User: What is the target?

Expert: It is a phage DNA packaging protein, or possibly one domain of it.

User: Here are the sequences.

Target: MSMAVTGLITLEEAKAYLRIDGNEEDDLIARLIASSERLCLDTLRKEEPEETAAFKMAVLFSVAYLYEHREDADYHNLLLTLRSLLFGERKEAF

Starting minibinder: SVIEEVKEVLEELLEEDPESSEEVFMILFRKLREVPRSGLPREAIMEIIGIFAKILKFIDEGGGVKEKSKAYLRRAIKKLEELEAANQ

A model of the two together, with the target as the first chain:
């Protein structure tokens, strides 16, 4: 179990994309990165992250979404979006 | 409308011809955050996300904007125009 992203997305990188200043939410953001990476790896059925733009985008999208909607998140819609980003044009997945 | 905003993003990619995959990535990320809460039907949202996924694949295959990816971007813009008309 990892407390941080496996080197693909750093805390500071995620904060830059989210336009978050300061460090008051660092623990929350770090946890969202870890859980989002797990969601994406589970979706791909892989043990290691892919070094692709699609994987990075999927992780960051999930972080941003859960940061905004954690208490009322639509996980079904989130997972559908992640599958679309991670598999691209794969029609069999849907 | 979110569809018009996505069209503007694709037109920006064509016009600016960015060679930096990081620049393209950031542009797509900024707009992608808005798409799921646009109020559009789920099918329209999924089509937009599919366009983004395809552009991300071009980034991975060579970075920058090549003639093949430009042709795709032009087709995607026309598809977005059709999608906009269908969702008025």
């Amino acid at each position: 179990m990892s407390m941080a992203v496996t080197g693909l997305i750093t805390l500071e990188e995620a904060k830059a994309y989210l336009r978050i200043d300061g460090n008051e939410e660092d623990d929350l953001i770090a946890r969202l990165i870890a859980s989002s990476e797990r969601l994406c790896l589970d979706t791909l059925r892989k043990e290691e992250p892919e070094e692709t733009a699609a994987f990075k985008m999927a992780v960051l999208f999930s972080v941003a979404y859960l940061y905004e909607h954690r208490e009322d998140a639509d996980y079904h819609n989130l997972l559908l979006t992640l599958r679309s980003l991670l598999f691209g044009e794969r029609k069999e997945a849907f | 409308s979110v569809i018009e905003e996505v069209k503007e993003v694709l037109e920006e990619l064509l016009e600016e011809d960015p060679e930096s995959s990081e620049e393209v990535f950031m542009i797509l990320f900024r707009k992608l955050r808005e798409v799921p809460r646009s109020g559009l039907p789920r099918e329209a949202i999924m089509e937009i996300i599919g366009i983004f996924a395809k552009i991300l694949k071009f980034i991975d295959e060579g970075g920058g904007v090549k003639e093949k990816s430009k042709a795709y971007l032009r087709r995607a813009i026309k598809k977005l125009e059709e999608l906009e008309a269908a969702n008025q």

Where is the site?

Expert: It is a largely helical surface, including target Tyr17, Met57, Phe61, Glu68 and Thr81, that faces binder helices 2 and 3. All structures and outcomes here are computed, not measured. Each round changes one binder residue in the parent, the best design so far, and the residues it contacts are the target's.

User: The first round is Glu47Ile, at a helix 3 position without steady target contact. Would the complex be more or less stable?

Expert: Much less stable, by prediction. No reliable binding pose emerges, and the contacts don't explain why.

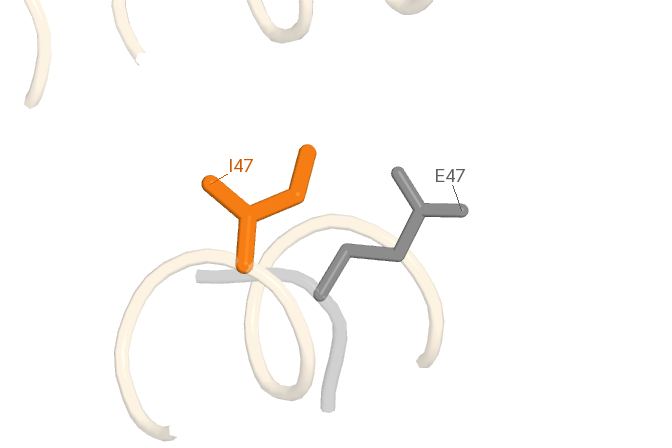
Glu47Ile overlaid on the parent's pose, with no target residue nearby; close-ups show old side chains gray, new ones orange and target residues blue. Each close-up shows one of several predicted models, with close polar atoms joined by dashes; the description keeps to bonds found in a majority of the models.

User: Arg42, in helix 3, hydrogen-bonds to Asn77 and rests against Leu80. Is Arg42Gln a gain, a loss or neutral?

Expert: Neutral for predicted binding, so the parent stays. Glutamine keeps the Asn77 bond, which may be enough, although the Leu80 contact and binder Lys54's salt bridge to Glu89 disappear.

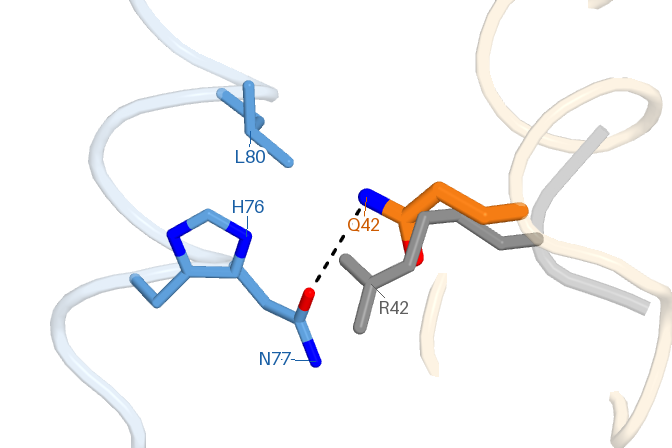
Arg42Gln with target His76, Asn77 and Leu80.

User: Does Arg42Met, at the same position, compromise binding?

Expert: Yes, severely in the prediction, which finds no dependable pose. Methionine lacks the hydrogen-bond donors that arginine and glutamine share, suggesting this position needs a polar tip.

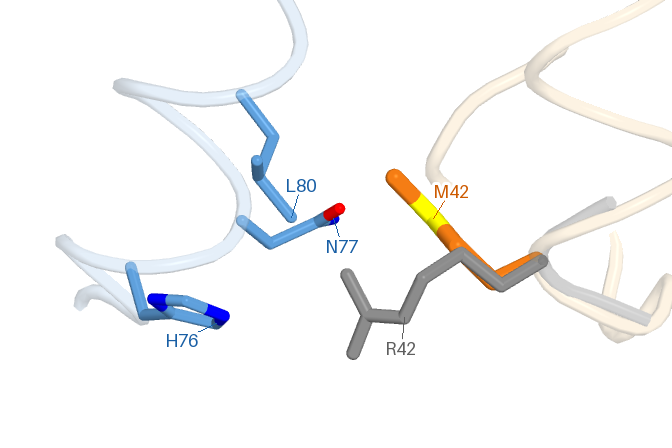
Arg42Met overlaid on the parent's pose, with target His76, Asn77 and Leu80.

User: Met46, in helix 3, lies against Leu80. Is Met46Glu likely to hurt the interaction?

Expert: No, it is predicted to help, and this becomes the parent. Glutamate only grazes Ser84, and binder Lys54 loses its Glu89 salt bridge. The contacts don't explain the gain, though a charged group may suit this edge of the interface.

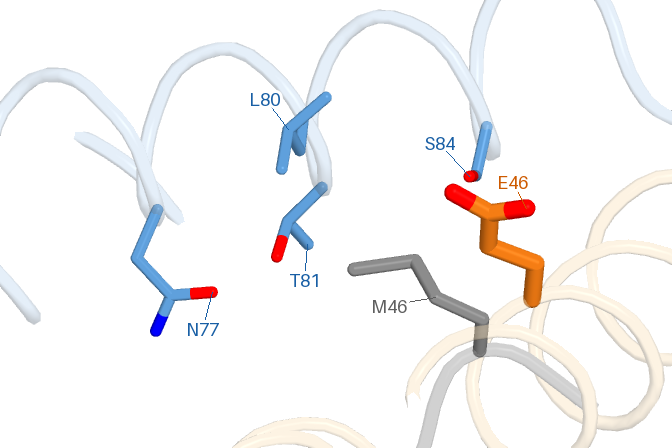
Met46Glu with target Asn77, Leu80, Thr81 and Ser84.

User: Arg33, in helix 2, touches Ala64 and forms a salt bridge with Glu68. What does Arg33Met do to the complex's stability?

Expert: Predicted stability falls sharply. Methionine sits against Phe61 and Ala64, but that apparently cannot replace the charge pairing.

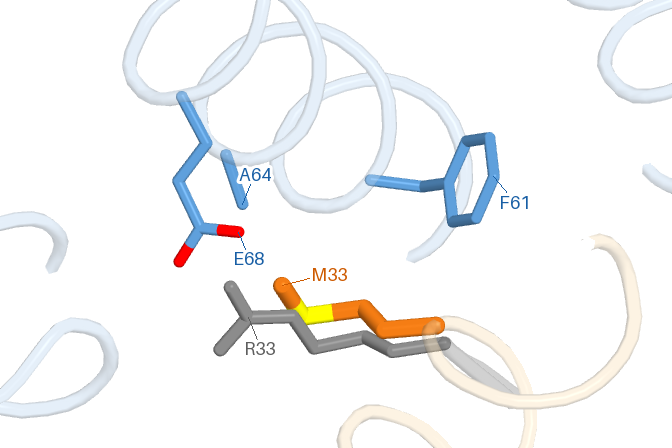
Arg33Met with target Phe61, Ala64 and Glu68.

User: Glu47 still has no steady partner. On the current parent, is Glu47Ile a gain, a loss or neutral?

Expert: A large predicted loss, again without a reliable pose. Glutamate might support the binder's own helix, but the contacts offer no evidence.

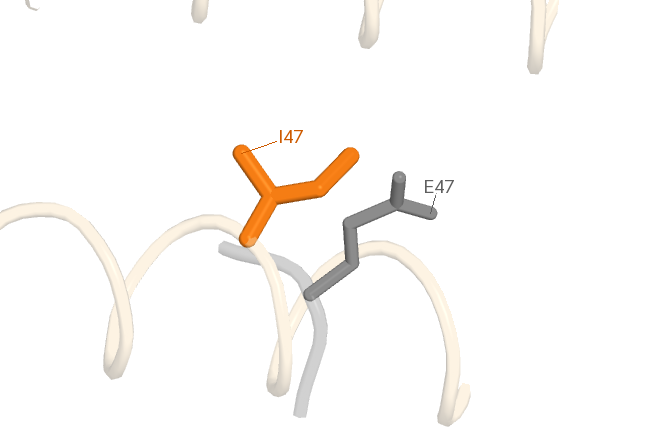
Glu47Ile overlaid on the parent's pose, with no target residue close enough to draw.

User: Arg37, in helix 2, paired with Glu68 at the start but has no steady contact in this parent. Does Arg37Phe compromise binding?

Expert: No, it matches the parent's predicted binding and isn't kept. The ring meets Phe61, Tyr65 and Asn77, and binder Pro36's backbone hydrogen-bonds to Asn77. Binder Arg33 loses Ala64, however, so the changes may cancel.

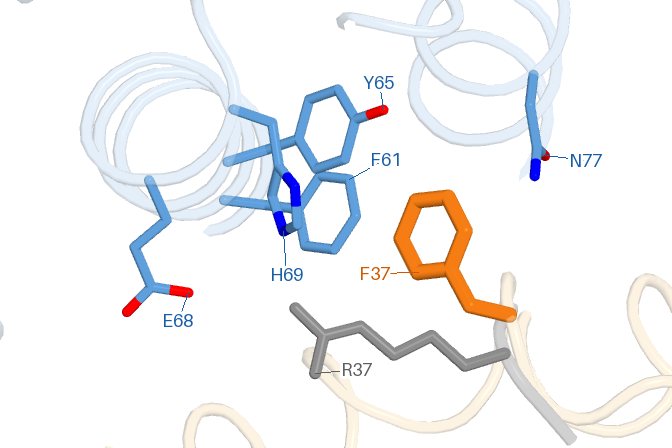
Arg37Phe with target Phe61, Tyr65, Glu68, His69 and Asn77.

User: Glu46 just brushes Ser84. Is Glu46His likely to hurt?

Expert: Yes, it is expected to. Histidine gains a hydrogen bond to Ser84, so glutamate's advantage may lie in its charge rather than a direct contact.

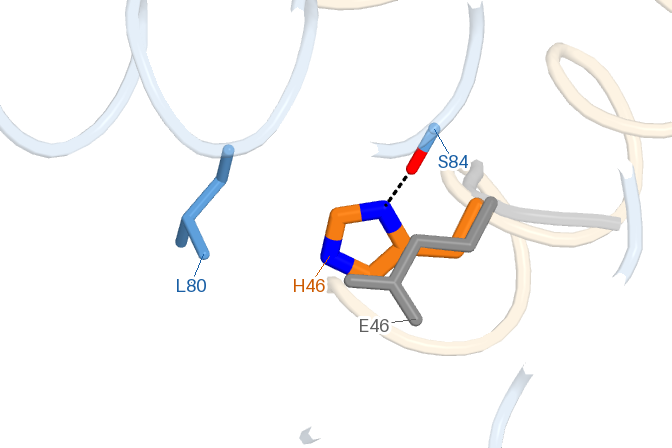
Glu46His with target Leu80 and Ser84.

User: Glu22, in helix 2, sits near the similarly charged Glu13. Would Glu22Ile make the complex more or less stable?

Expert: Far less stable, as modelled, with no trustworthy pose. Any relief from repulsion seems outweighed, perhaps because this position needs a polar side chain.

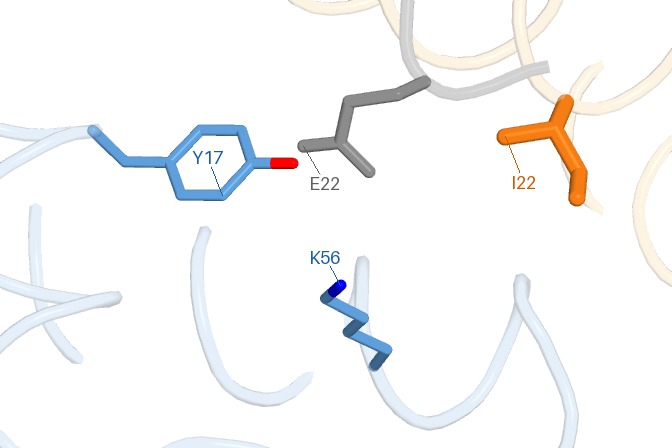
Glu22Ile overlaid on the parent's pose, with target Tyr17 and Lys56.

User: Ile49, in helix 3, nestles against Thr81, Ser84 and Leu85. Is Ile49Lys a gain, a loss or neutral?

Expert: A predicted loss. Lysine still touches Thr81 and Ser84, hydrogen-bonding to the former, but loses Leu85. Other binder contacts shift both ways, with Pro36 leaving Phe61 and Arg42 leaving Leu80. This partly greasy spot probably prefers a hydrophobic side chain.

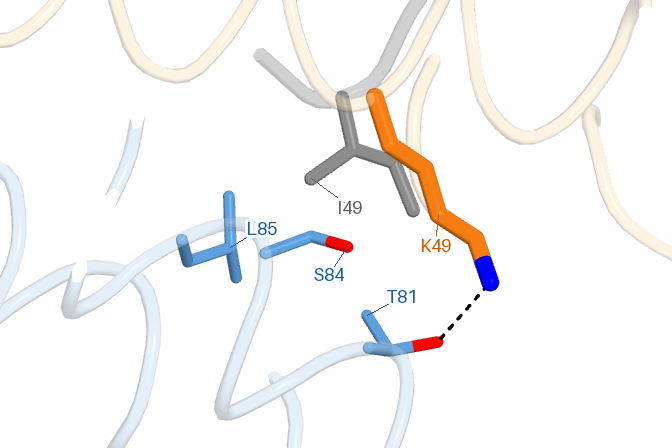
Ile49Lys with target Thr81, Ser84 and Leu85.

User: Binder Leu56, in helix 3, fits against target Ala53, Ala54 and Met57. Does Leu56Phe compromise binding?

Expert: Yes, heavily, according to the prediction. Phenylalanine touches the same residues, but binder Ile49 loses Thr81. The ring may be too bulky, nudging the helix out of place.

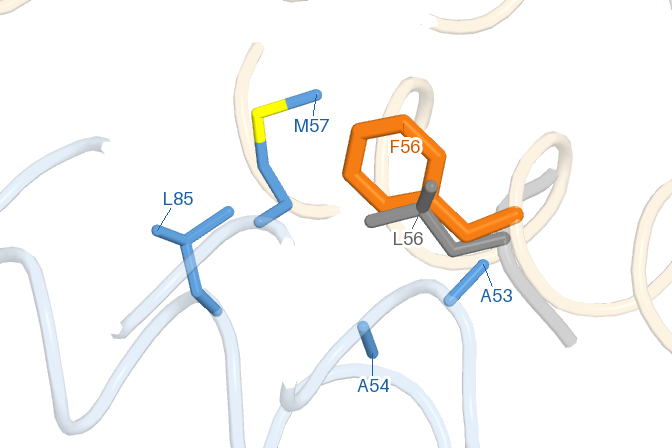
Leu56Phe with target Ala53, Ala54, Met57 and Leu85.

User: Back at Arg33, with its Ala64 contact and Glu68 salt bridge, is Arg33Asn likely to hurt?

Expert: Yes, predicted binding is far weaker. Asparagine hardly reaches Phe61 and Ala64. Like methionine, it loses the salt bridge, which points to a need for reach and positive charge.

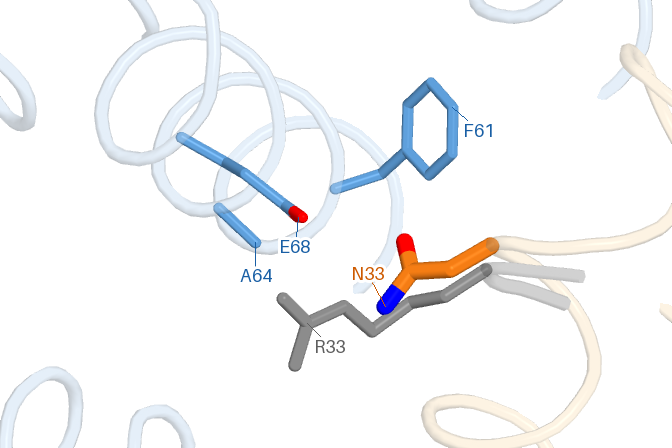
Arg33Asn with target Phe61, Ala64 and Glu68.

User: Binder Lys68, in helix 4, has no steady target contact. How stable would the complex be with Lys68Met?

Expert: About equally stable, by prediction, so the parent stands. Methionine also stays clear of the target. Binder Lys79 gains a salt bridge to Glu92, without evident benefit.

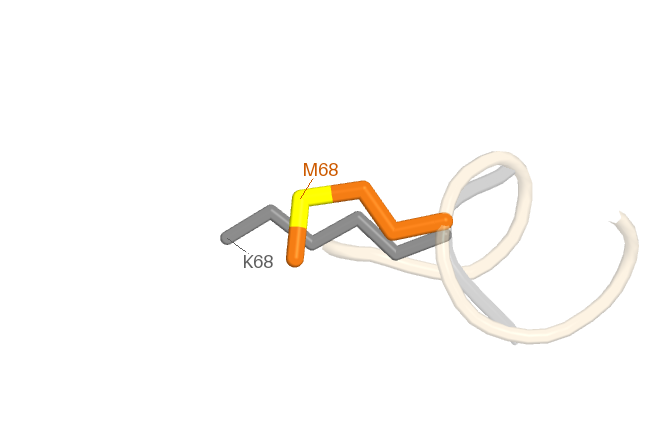
Lys68Met, with no target residue close enough to draw.

User: Glu46Leu replaces the glutamate that skims Ser84. Is that a gain, a loss or neutral?

Expert: A loss in computed binding. Leucine contacts Leu80, as methionine did, while binder Ala53 loses Gly88. Glutamate outdoes all three alternatives, consistent with a preference for negative charge.

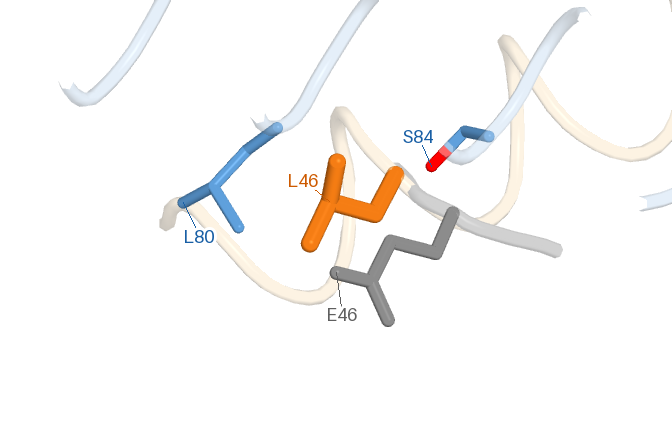
Glu46Leu with target Leu80 and Ser84.

User: Pro36, in helix 2, leans on Phe61. Does Pro36His compromise binding?

Expert: No, it is a predicted improvement and joins Glu46 in the parent. Histidine keeps Phe61, adds Tyr65 and Asn77, and hydrogen-bonds to Thr81. Binder Arg33 also gains Phe61, and Arg42 bonds to Thr81. A polar ring plausibly suits this mix of aromatic and polar neighbours.

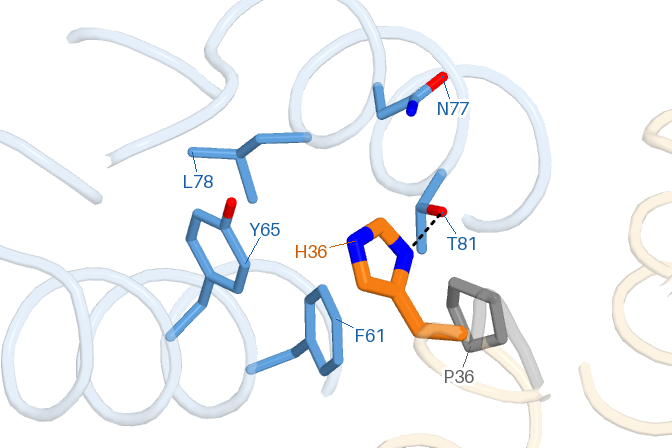
Pro36His with target Phe61, Tyr65, Asn77, Leu78 and Thr81.

User: Asp60, in helix 3, touches target Thr52 and Ala53 and hydrogen-bonds to that alanine's backbone. Is Asp60Ile likely to hurt?

Expert: No, the modelled interaction stays about the same, and the parent is retained. Isoleucine makes only slight contact with Ala53, but binder Glu61 takes over Thr52 and the backbone bond, probably compensating.

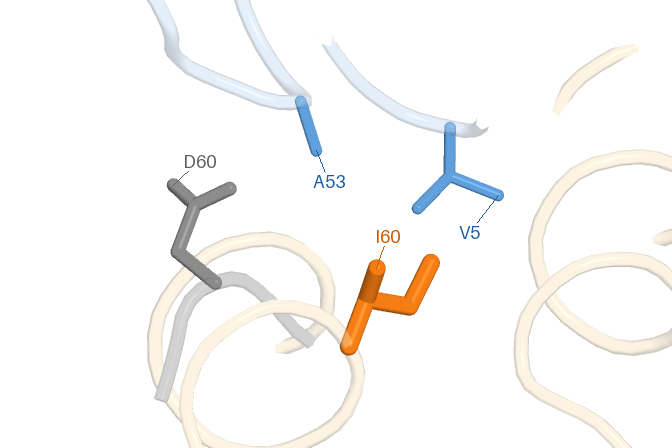
Asp60Ile with target Val5 and Ala53, the parent overlaid on the variant's pose.

User: Phe25, in helix 2, spans target Tyr17, Ala53, Lys56, Met57 and Leu60. Would Phe25Val make the complex more or less stable?

Expert: Predicted stability is about equal, so phenylalanine stays. Valine keeps only Tyr17, but binder Glu22 now hydrogen-bonds to Tyr17 and pairs with Lys56, while binder Phe29 gains Phe61. These may offset the lost packing.

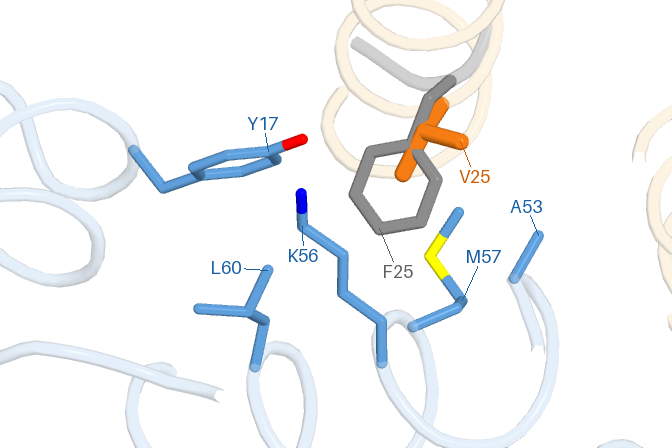
Phe25Val with target Tyr17, Ala53, Lys56, Met57 and Leu60.

User: Glu22 remains near Glu13. Is Glu22Asp a gain, a loss or neutral?

Expert: Neutral in the prediction, and not carried forward. Aspartate makes no steady contact. Since it is tolerated and isoleucine isn't, charge or polarity seems to matter more than length.

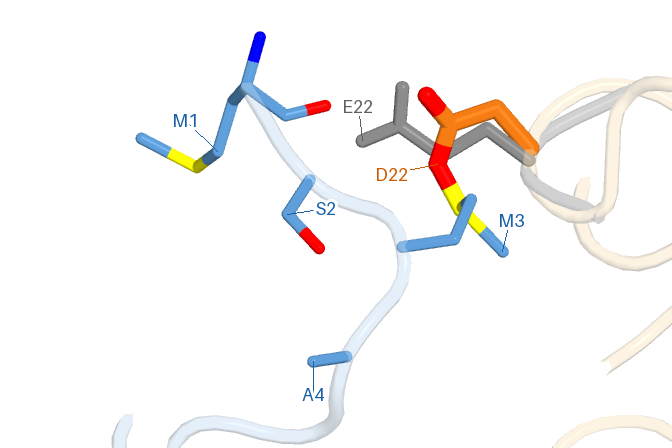
Glu22Asp with target Met1, Ser2, Met3 and Ala4.

User: Which design is best overall?

Expert: The one carrying Met46Glu and Pro36His. Its predicted binding is far better than the starting design's, and its interface is modelled with confidence.

Final sequence: SVIEEVKEVLEELLEEDPESSEEVFMILFRKLREVHRSGLPREAIEEIIGIFAKILKFIDEGGGVKEKSKAYLRRAIKKLEELEAANQ

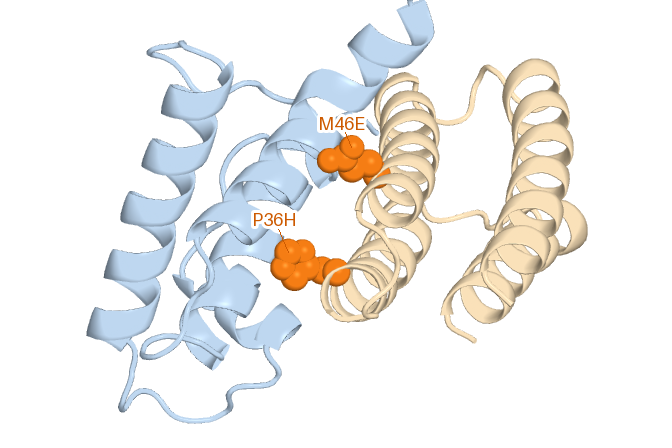
The final complex, with the target pale blue, the binder pale orange and the side chains that differ from the start as orange spheres.

User: What does this target want from a binder?

Expert: The predictions favor hydrophobic Ile49 against target Leu85, and leucine rather than a bulky ring at binder position 56. Binder Phe29 and Leu32 also cover the hydrophobic patch around target Met57, though neither is varied here.

Around that patch, they favor Arg33 pairing with target Glu68, His36 reaching target Tyr65 and Thr81, a hydrogen-bond donor at binder position 42, and acidic residues at 22, 46 and 47. Binder positions 25, 37, 60 and 68 each tolerate the substitution tried.

They argue against removing Arg33's charge, placing lysine at 49, or putting hydrophobic side chains at 22, 42, 46 or 47, even where the existing residue makes little contact with the target.